The starting design is a small helical binder that lays two helices against its target, an Apea-like HEPN domain-containing protein from Candidatus Terrybacteria.

Target: MVLAGTSEVNQDFKERIAWWYFKLSNVKLKIWQDPWLDFMLCWMIFDAYLTEISQSGLDCDKLNYFYQNKSDFKDRILAKWNSLSGYAIKLKELSPIQDMRPNSGRMVYLNDENSLEQTFDFVYQIRCNLFHGAKDIKNARDADLVSRGAKFLRFCIDRWMYR

Starting binder: MRRRSSSSADKRRWAAFLEIIIQEMVRELKEEEDDDDDDSDRRELIEVIIEFLMFLFKRQFGPDDDDFEKMFADLEAALRR

Folding the sequences together gives this model.
């Protein structure tokens, strides 16, 4: 089984995602430049990847699998982590962020821009807060978080898609 | 252990967000300079966007949510009017 516990997803899966990713990226729509749309689409691509490699529907299981196992996606971004850490530094400038689920009270920190796990956990929390903060979309800090998260994810997906 | 799974509340929030995004995309496609634009090309692009978002949504929340397929079909039909 190529998908389970391997460093690669099915090639047809990757080619299908790549076809959509590049086709949509070549459409010059103003809304495509919206960081909220950009973040959402990039996260959904990453989440589809996580689902494919982990065979799980639970977000924490998917992320933990990604952290604990080799994968082509992770290998490619780690090979360029010096460049990617610049994006993590930009995210770190807005750390910590509150987990906005009711009754959580939890704060999520990014203190080490060289930590893949901390950085992806931080970006995941931006995604979680996006749904709770969707009614507060005009908040400048939330827009800034989403924009920096989108740039981080876009770089990762580009590395996975190209080289 | 507290889960960060895709709950029913998350699913509804994603659906509302996707609906807004699709409506914004289609509005922008219709607002482009289209004096000489090919309507079939615009329709194909809208369908590609909807198919892509449906594919991603199904992988996020599971393969058999016919209610979402109906929502996307209704949205597509509304956008063609």
């Amino acid at each position: 089984m190529v998908l389970a516990g391997t460093s690669e997803v099915n090639q047809d899966f990757k080619e299908r995602i790549a076809w959509w990713y590049f086709k949509l990226s070549n459409v010059k729509l103003k809304i495509w430049q919206d960081p909220w749309l950009d973040f959402m689409l990039c996260w959904m691509i990453f989440d589809a990847y996580l689902t494919e490699i982990s065979q799980s529907g639970l977000d924490c299981d998917k992320l933990n699998y990604f952290y604990q196992n080799k994968s082509d996606f992770k290998d490619r971004i780690l090979a360029k982590w010096n460049s990617l850490s610049g994006y993590a530094i930009k995210l770190k400038e807005l750390s910590p962020i509150q987990d906005m689920r009711p009754n959580s009270g939890r704060m999520v920190y990014l203190n080490d821009e060289n930590s893949l796990e901390q950085t992806f956990d931080f970006v995941y929390q931006i995604r979680c807060n996006l749904f709770h903060g969707a009614k507060d979309i005009k908040n400048a800090r939330d827009a800034d978080l989403v924009s920096r998260g989108a740039k981080f994810l876009r770089f990762c997906i580009d590395r996975w898609m190209y080289r | 252990m507290r889960r960060r799974s895709s709950s029913s509340a998350d699913k509804r929030r994603w659906a509302a967000f996707l609906e807004i995004i699709i409506q914004e995309m289609v509005r922008e496609l219709k607002e482009e300079e289209d004096d000489d634009d090919d309507d079939s090309d615009r329709r194909e692009l809208i369908e590609v966007i909807i198919e892509f978002l449906m594919f991603l949504f199904k992988r996020q929340f599971g393969p058999d949510d016919d209610d979402f397929e109906k929502m996307f079909a209704d949205l597509e039909a509304a956008l063609r009017r």

On binder helix 1, W14, F17 and L18 cover a hydrophobic patch around target M40, M44 and F131. On helix 2, V48, F52 and F55 lie along target W19, W20, L24 and F13. All structures and binding effects here are computed predictions, not measurements. Each variant is compared with the baseline, the best design up to that point.

## Variant 1: D10E, F17I, E32A

D10E, F17I and E32A leave predicted binding about the same. E10 keeps the salt bridge to target R127, and I17 retains target M40 and F131 while adding W36, so an aromatic ring seems unnecessary here. Position 32 has no steady contact. The starting design remains the baseline.

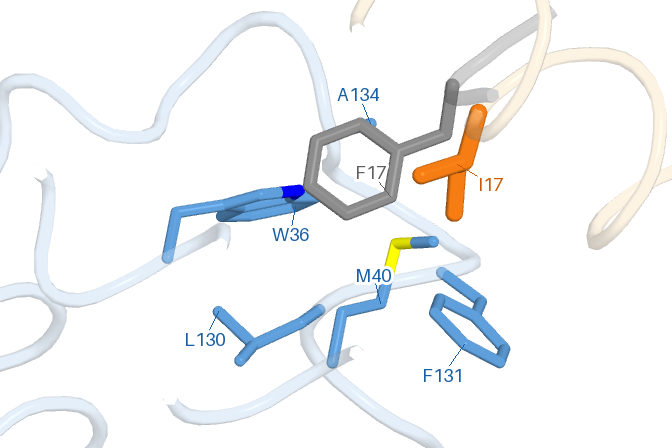
F17I near target W36, M40 and F131, with the old side chain gray, the new one orange and target residues blue. In every panel, a dashed line is a polar contact in that particular model; only those that persist from model to model count as bonds in the text.

## Variant 2: F17V, I22L, I49L

With F17V, I22L and I49L, predicted binding is stronger, and all three carry forward. The small V17 still reaches target M40 and F131, while L22 makes no lasting contact. L49 keeps target L24 and adds W32. That extra hydrophobic packing may help, though no change is isolated.

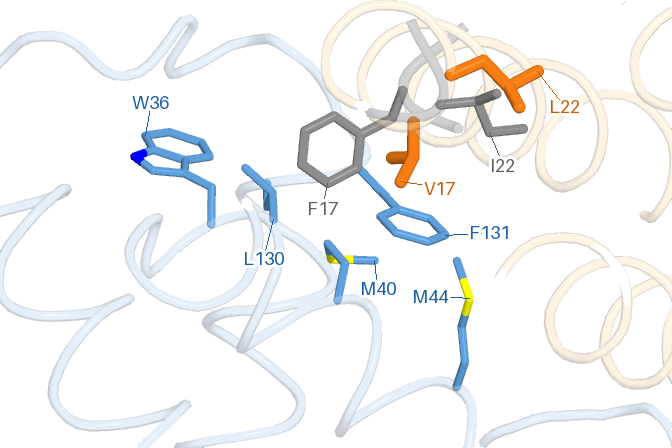
F17V and I22L, with target M40, M44 and F131.

## Variant 3: E28Q, L45K, I46D

E28Q, L45K and I46D make the design much less likely to bind, by the model, and are dropped. No reliable pose emerges. In the baseline, E28 hydrogen-bonds to the backbone of target K30 and I31, L45 rests on target K23 and V27, and I46 grazes target L29. Charging two hydrophobic positions may be costly.

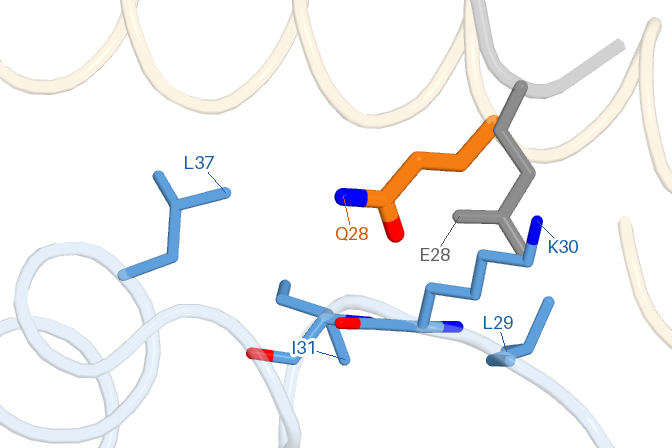
E28Q beside target L29, K30 and I31.

## Variant 4: E44L, L45I

Predicted binding weakens with E44L and L45I, so the baseline stands. Leucine cannot form the salt bridge that E44 makes with target K23, and isoleucine reshapes the neighboring contact. The new pose is too uncertain to show which matters.

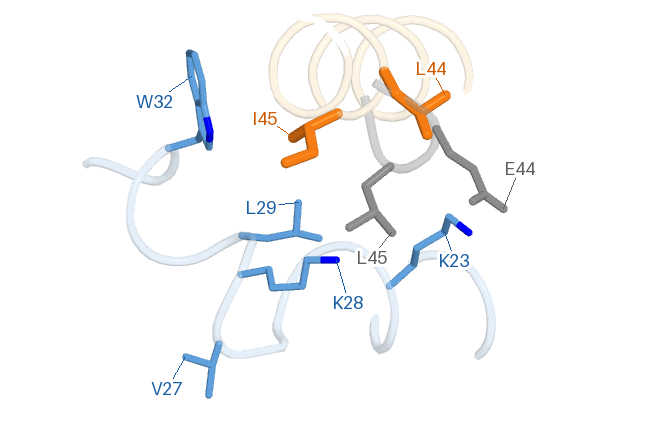
L45I and E44L near target K23 and V27.

## Variant 5: R3Y, F52M, F55V

R3Y, F52M and F55V together weaken predicted binding and are discarded. R3Y removes a positive charge near target R101, but the others remove two rings that flank target I17 and W20. Lost aromatic packing is a plausible cause, although there is no dependable pose to inspect.

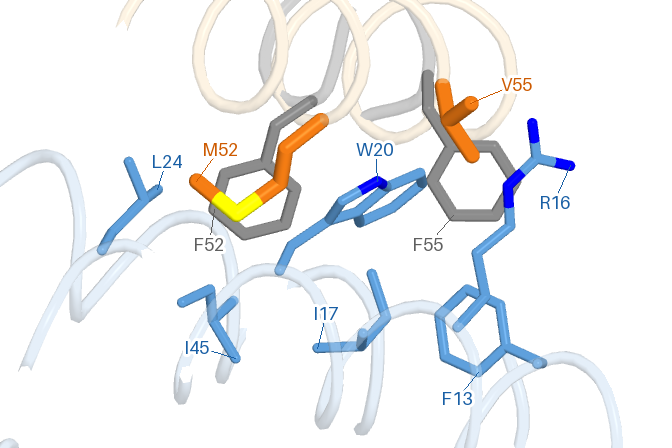
F52M and F55V, with target F13, I17, W20 and L24.

## Variant 6: E28R, Q60I

With E28R and Q60I, the design is much more likely to bind, by the model, and becomes the baseline. Q60 only brushes the target, whereas I60 packs against target M44, D47 and A48. R28 gives up the backbone hydrogen bonds of E28 and has no steady partner in this pose. Binder L18 and M25 gain target M40 and L37, respectively. Better hydrophobic packing may explain the gain, but the two changes cannot be separated.

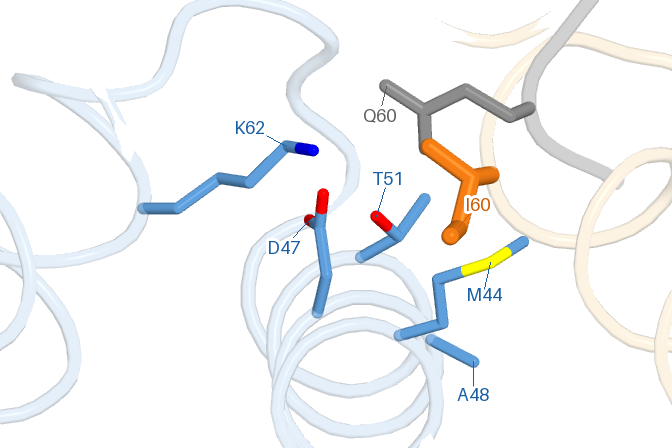
Q60I beside target M44, D47 and A48.

## Variant 7: R4N, R13G, L18E

R4N, R13G and L18E give weaker predicted binding and are not kept. Position 4 has little contact to lose, but glycine abandons target F131, and E18 leaves target M40 and M44, methionines poorly suited to a carboxylate. The pose shifts, breaking the salt bridge from binder D10 to target R127.

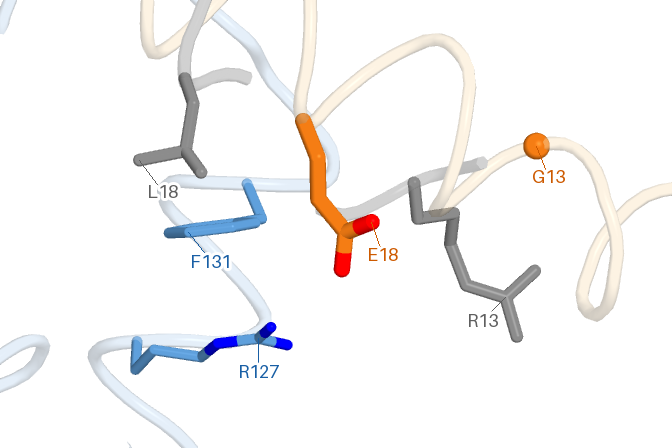
L18E and R13G near target R127 and F131, with the old binder laid onto the new pose.

## Variant 8: I21F, L49I, F52M

The model rates I21F, L49I and F52M as less likely to bind, and the baseline holds. F21 reaches further, adding target W36 and M44. However, I49 loses target L37 and L41, and M52 loses target I17 and I45. In the shifted pose, gains on helix 1 apparently fail to repay losses on helix 2.

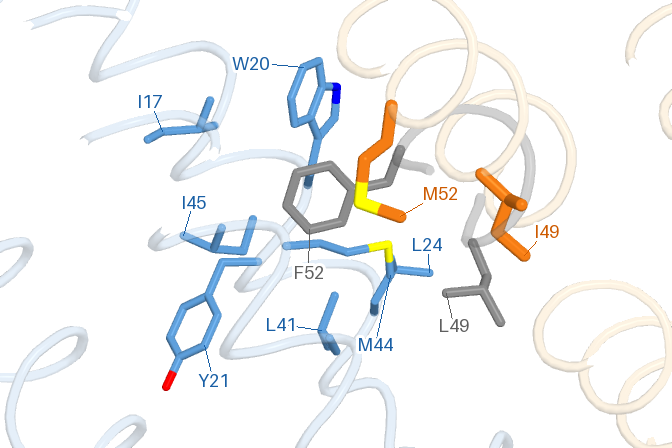
F52M and L49I, with target I17, W20, L24, L41 and I45.

## Variant 9: W14L, I21L

Predicted binding is essentially unchanged by W14L and I21L, and neither is adopted. L14 keeps target M44 and F131 but loses M40, W43 and R127. L21 trades target M40 for W36, and binder R13 gains target H132, which may compensate for the missing indole.

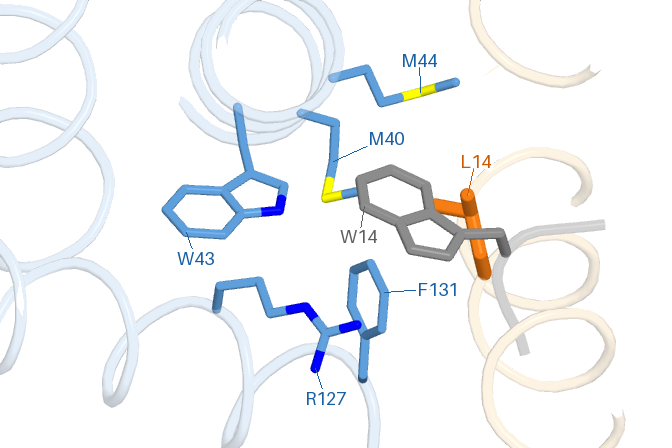
W14L among target M40, W43, M44, R127 and F131.

## Variant 10: R42Y, V48Y, F52I

R42Y, V48Y and F52I weaken predicted binding and are set aside. Y42 lets go of target L29, and Y48 of target L24. I52 retains only target W20, losing I17, L24, L41 and I45. A short, branched side chain probably cannot span this hydrophobic surface as phenylalanine does.

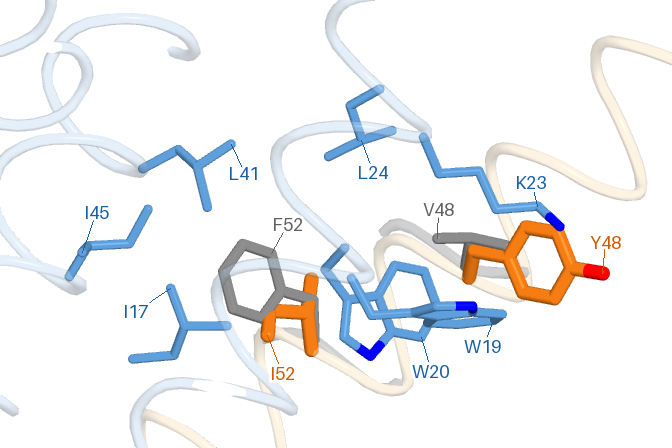
F52I and V48Y near target W20, K23, L24 and L41.

## Variant 11: E24R, F55Y

With E24R and F55Y, predicted binding is weaker, so neither stays. R24 gains a salt bridge to target D34 and packing on W36 and L37, while Y55 keeps the partners of F55. Binder V17 and L18 both lose target M40, however, which may outweigh the new charge pair.

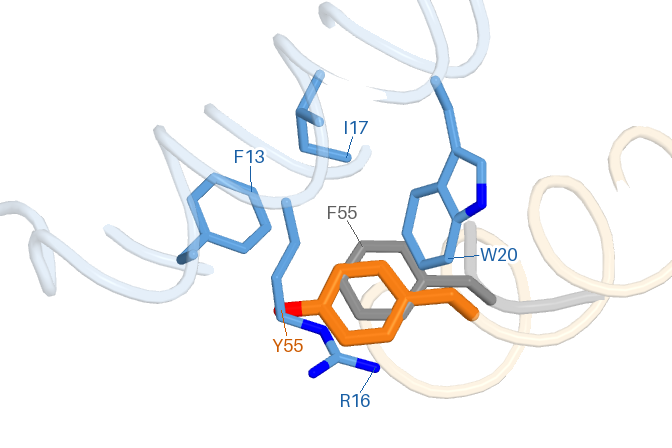
F55Y beside target F13, R16, I17 and W20.

## Variant 12: R4E, E51D, L56N

R4E, E51D and L56N strengthen predicted binding and form the new baseline. E51 hardly reaches target W20, but the shorter D51 hydrogen-bonds to it, packs against target W19 and forms a salt bridge with target R16. E4 makes no steady contact, and N56 keeps target M44 while losing I45. The pose shifts, bringing binder R28 to the backbone of target L29. The aspartate's network is an appealing explanation, though it is not tested alone.

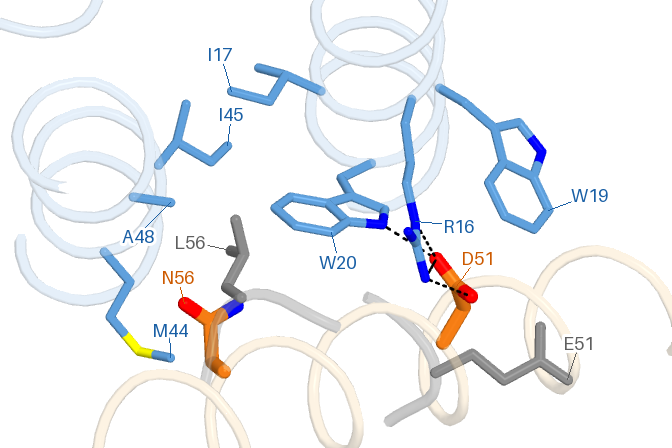
L56N and E51D, with target R16, W19, W20 and M44.

## Variant 13: F55Y, E69D

F55Y and E69D make no appreciable difference to predicted binding, and the baseline stays. Y55 holds target R16 and W20 but loses F13, while position 69, on helix 3, has no steady contact. The added hydroxyl seems tolerable here.

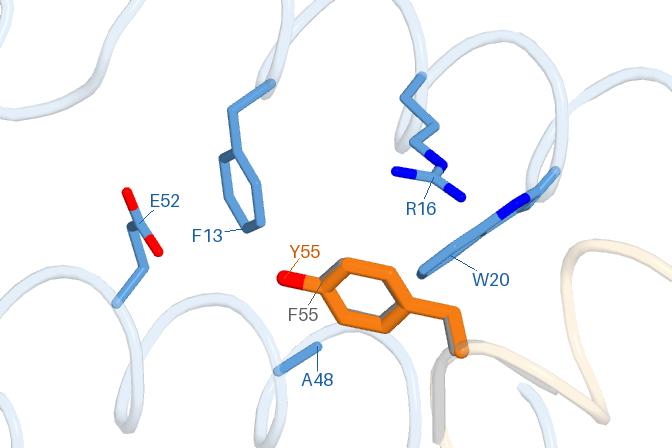
F55Y near target F13, R16 and W20.

## Variant 14: W14L, F55Y

Combining W14L with F55Y leaves the design less likely to bind, by the model, and both are dropped. Y55 keeps the baseline's contacts, but L14 loses target M40. Comparison with variant 13 points toward W14L, although variant 9 tolerates it with a different baseline and companion change.

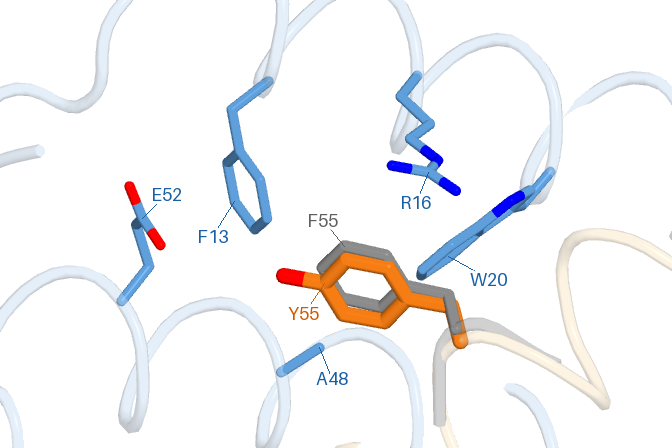
F55Y with target F13, R16, W20 and A48.

## Variant 15: A16R, L18I, L45T

After A16R, L18I and L45T, predicted binding is about level, and none is retained. I18 loosens its hold on target M44, and T45 keeps target L29 but loses K23. New contacts may offset this: binder R16 reaches target A134, and binder D41 forms a salt bridge with target K23.

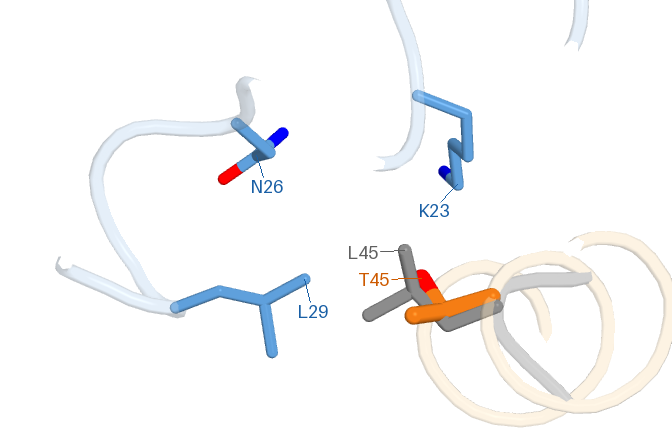
L45T beside target K23, N26 and L29.

## Variant 16: A9R, W14L, V48M

Predicted binding is far weaker with A9R, W14L and V48M, which are discarded. R9 finds no partner, and L14 again loses target M40. M48 touches the same residues as valine, but binder E44 and E47 lose target W19, perhaps displaced by its longer side chain. These contacts do not fully explain so large a drop.

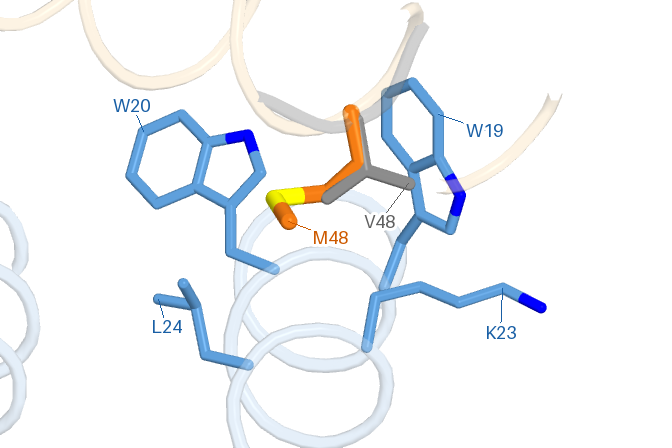
V48M among target W19, W20, K23 and L24.

## Variant 17: N56L, D66P

N56L and D66P make binding much less likely, by the model, and the baseline is kept. L56 regains target I45, but the pose shifts and binder R28 loses target L29 and L37. Position 66 has no steady contact, yet proline could distort helix 3. Either change may be responsible.

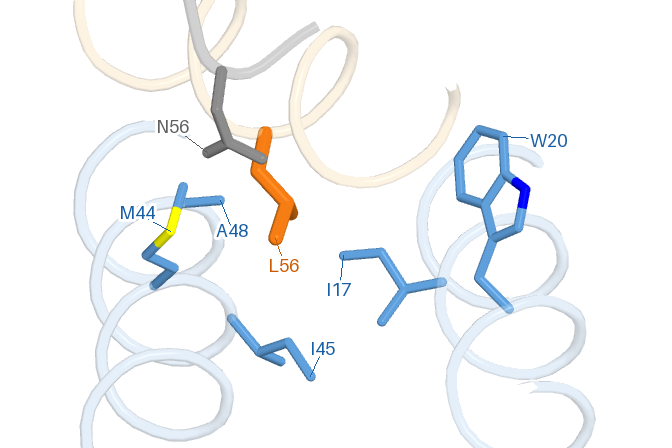
N56L near target M44, I45 and A48.

## What the target favors

The best design is variant 12, carrying R4E, F17V, I22L, E28R, I49L, E51D, L56N and Q60I. Its modelled interface is confident, and its predicted binding is much stronger than at the start.

Final binder: MRRESSSSADKRRWAAVLEIILQEMVRRLKEEEDDDDDDSDRRELIEVLIDFLMFNFKRIFGPDDDDFEKMFADLEAALRR

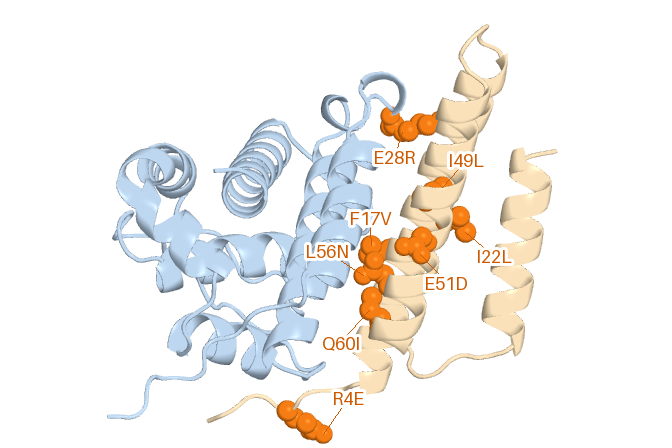
The final complex, with the target pale blue, the binder pale orange and side chains that differ from the start as orange spheres.

The predictions favor two hydrophobic faces. On binder helix 1, W14 and L18 cover the target's M40, M44 and F131 patch, while modest aliphatic side chains at 17 and 21 meet target W36. On helix 2, they favor compact V48, phenylalanine at 52 and an aromatic ring at 55, all around target W20. L49 and I60 arrive with improvements but make no steady contact in the final pose.

Charged binder residues suit the edges: D51 pairs with target R16, E44 with target K23, R28 with target D34 and R59 with target D47. The predictions discourage adding charge at hydrophobic positions 18, 45 and 46, replacing F52, enlarging V48, shrinking W14 in the final setting and placing proline in helix 3. Because changes always come in groups, these preferences remain inferences.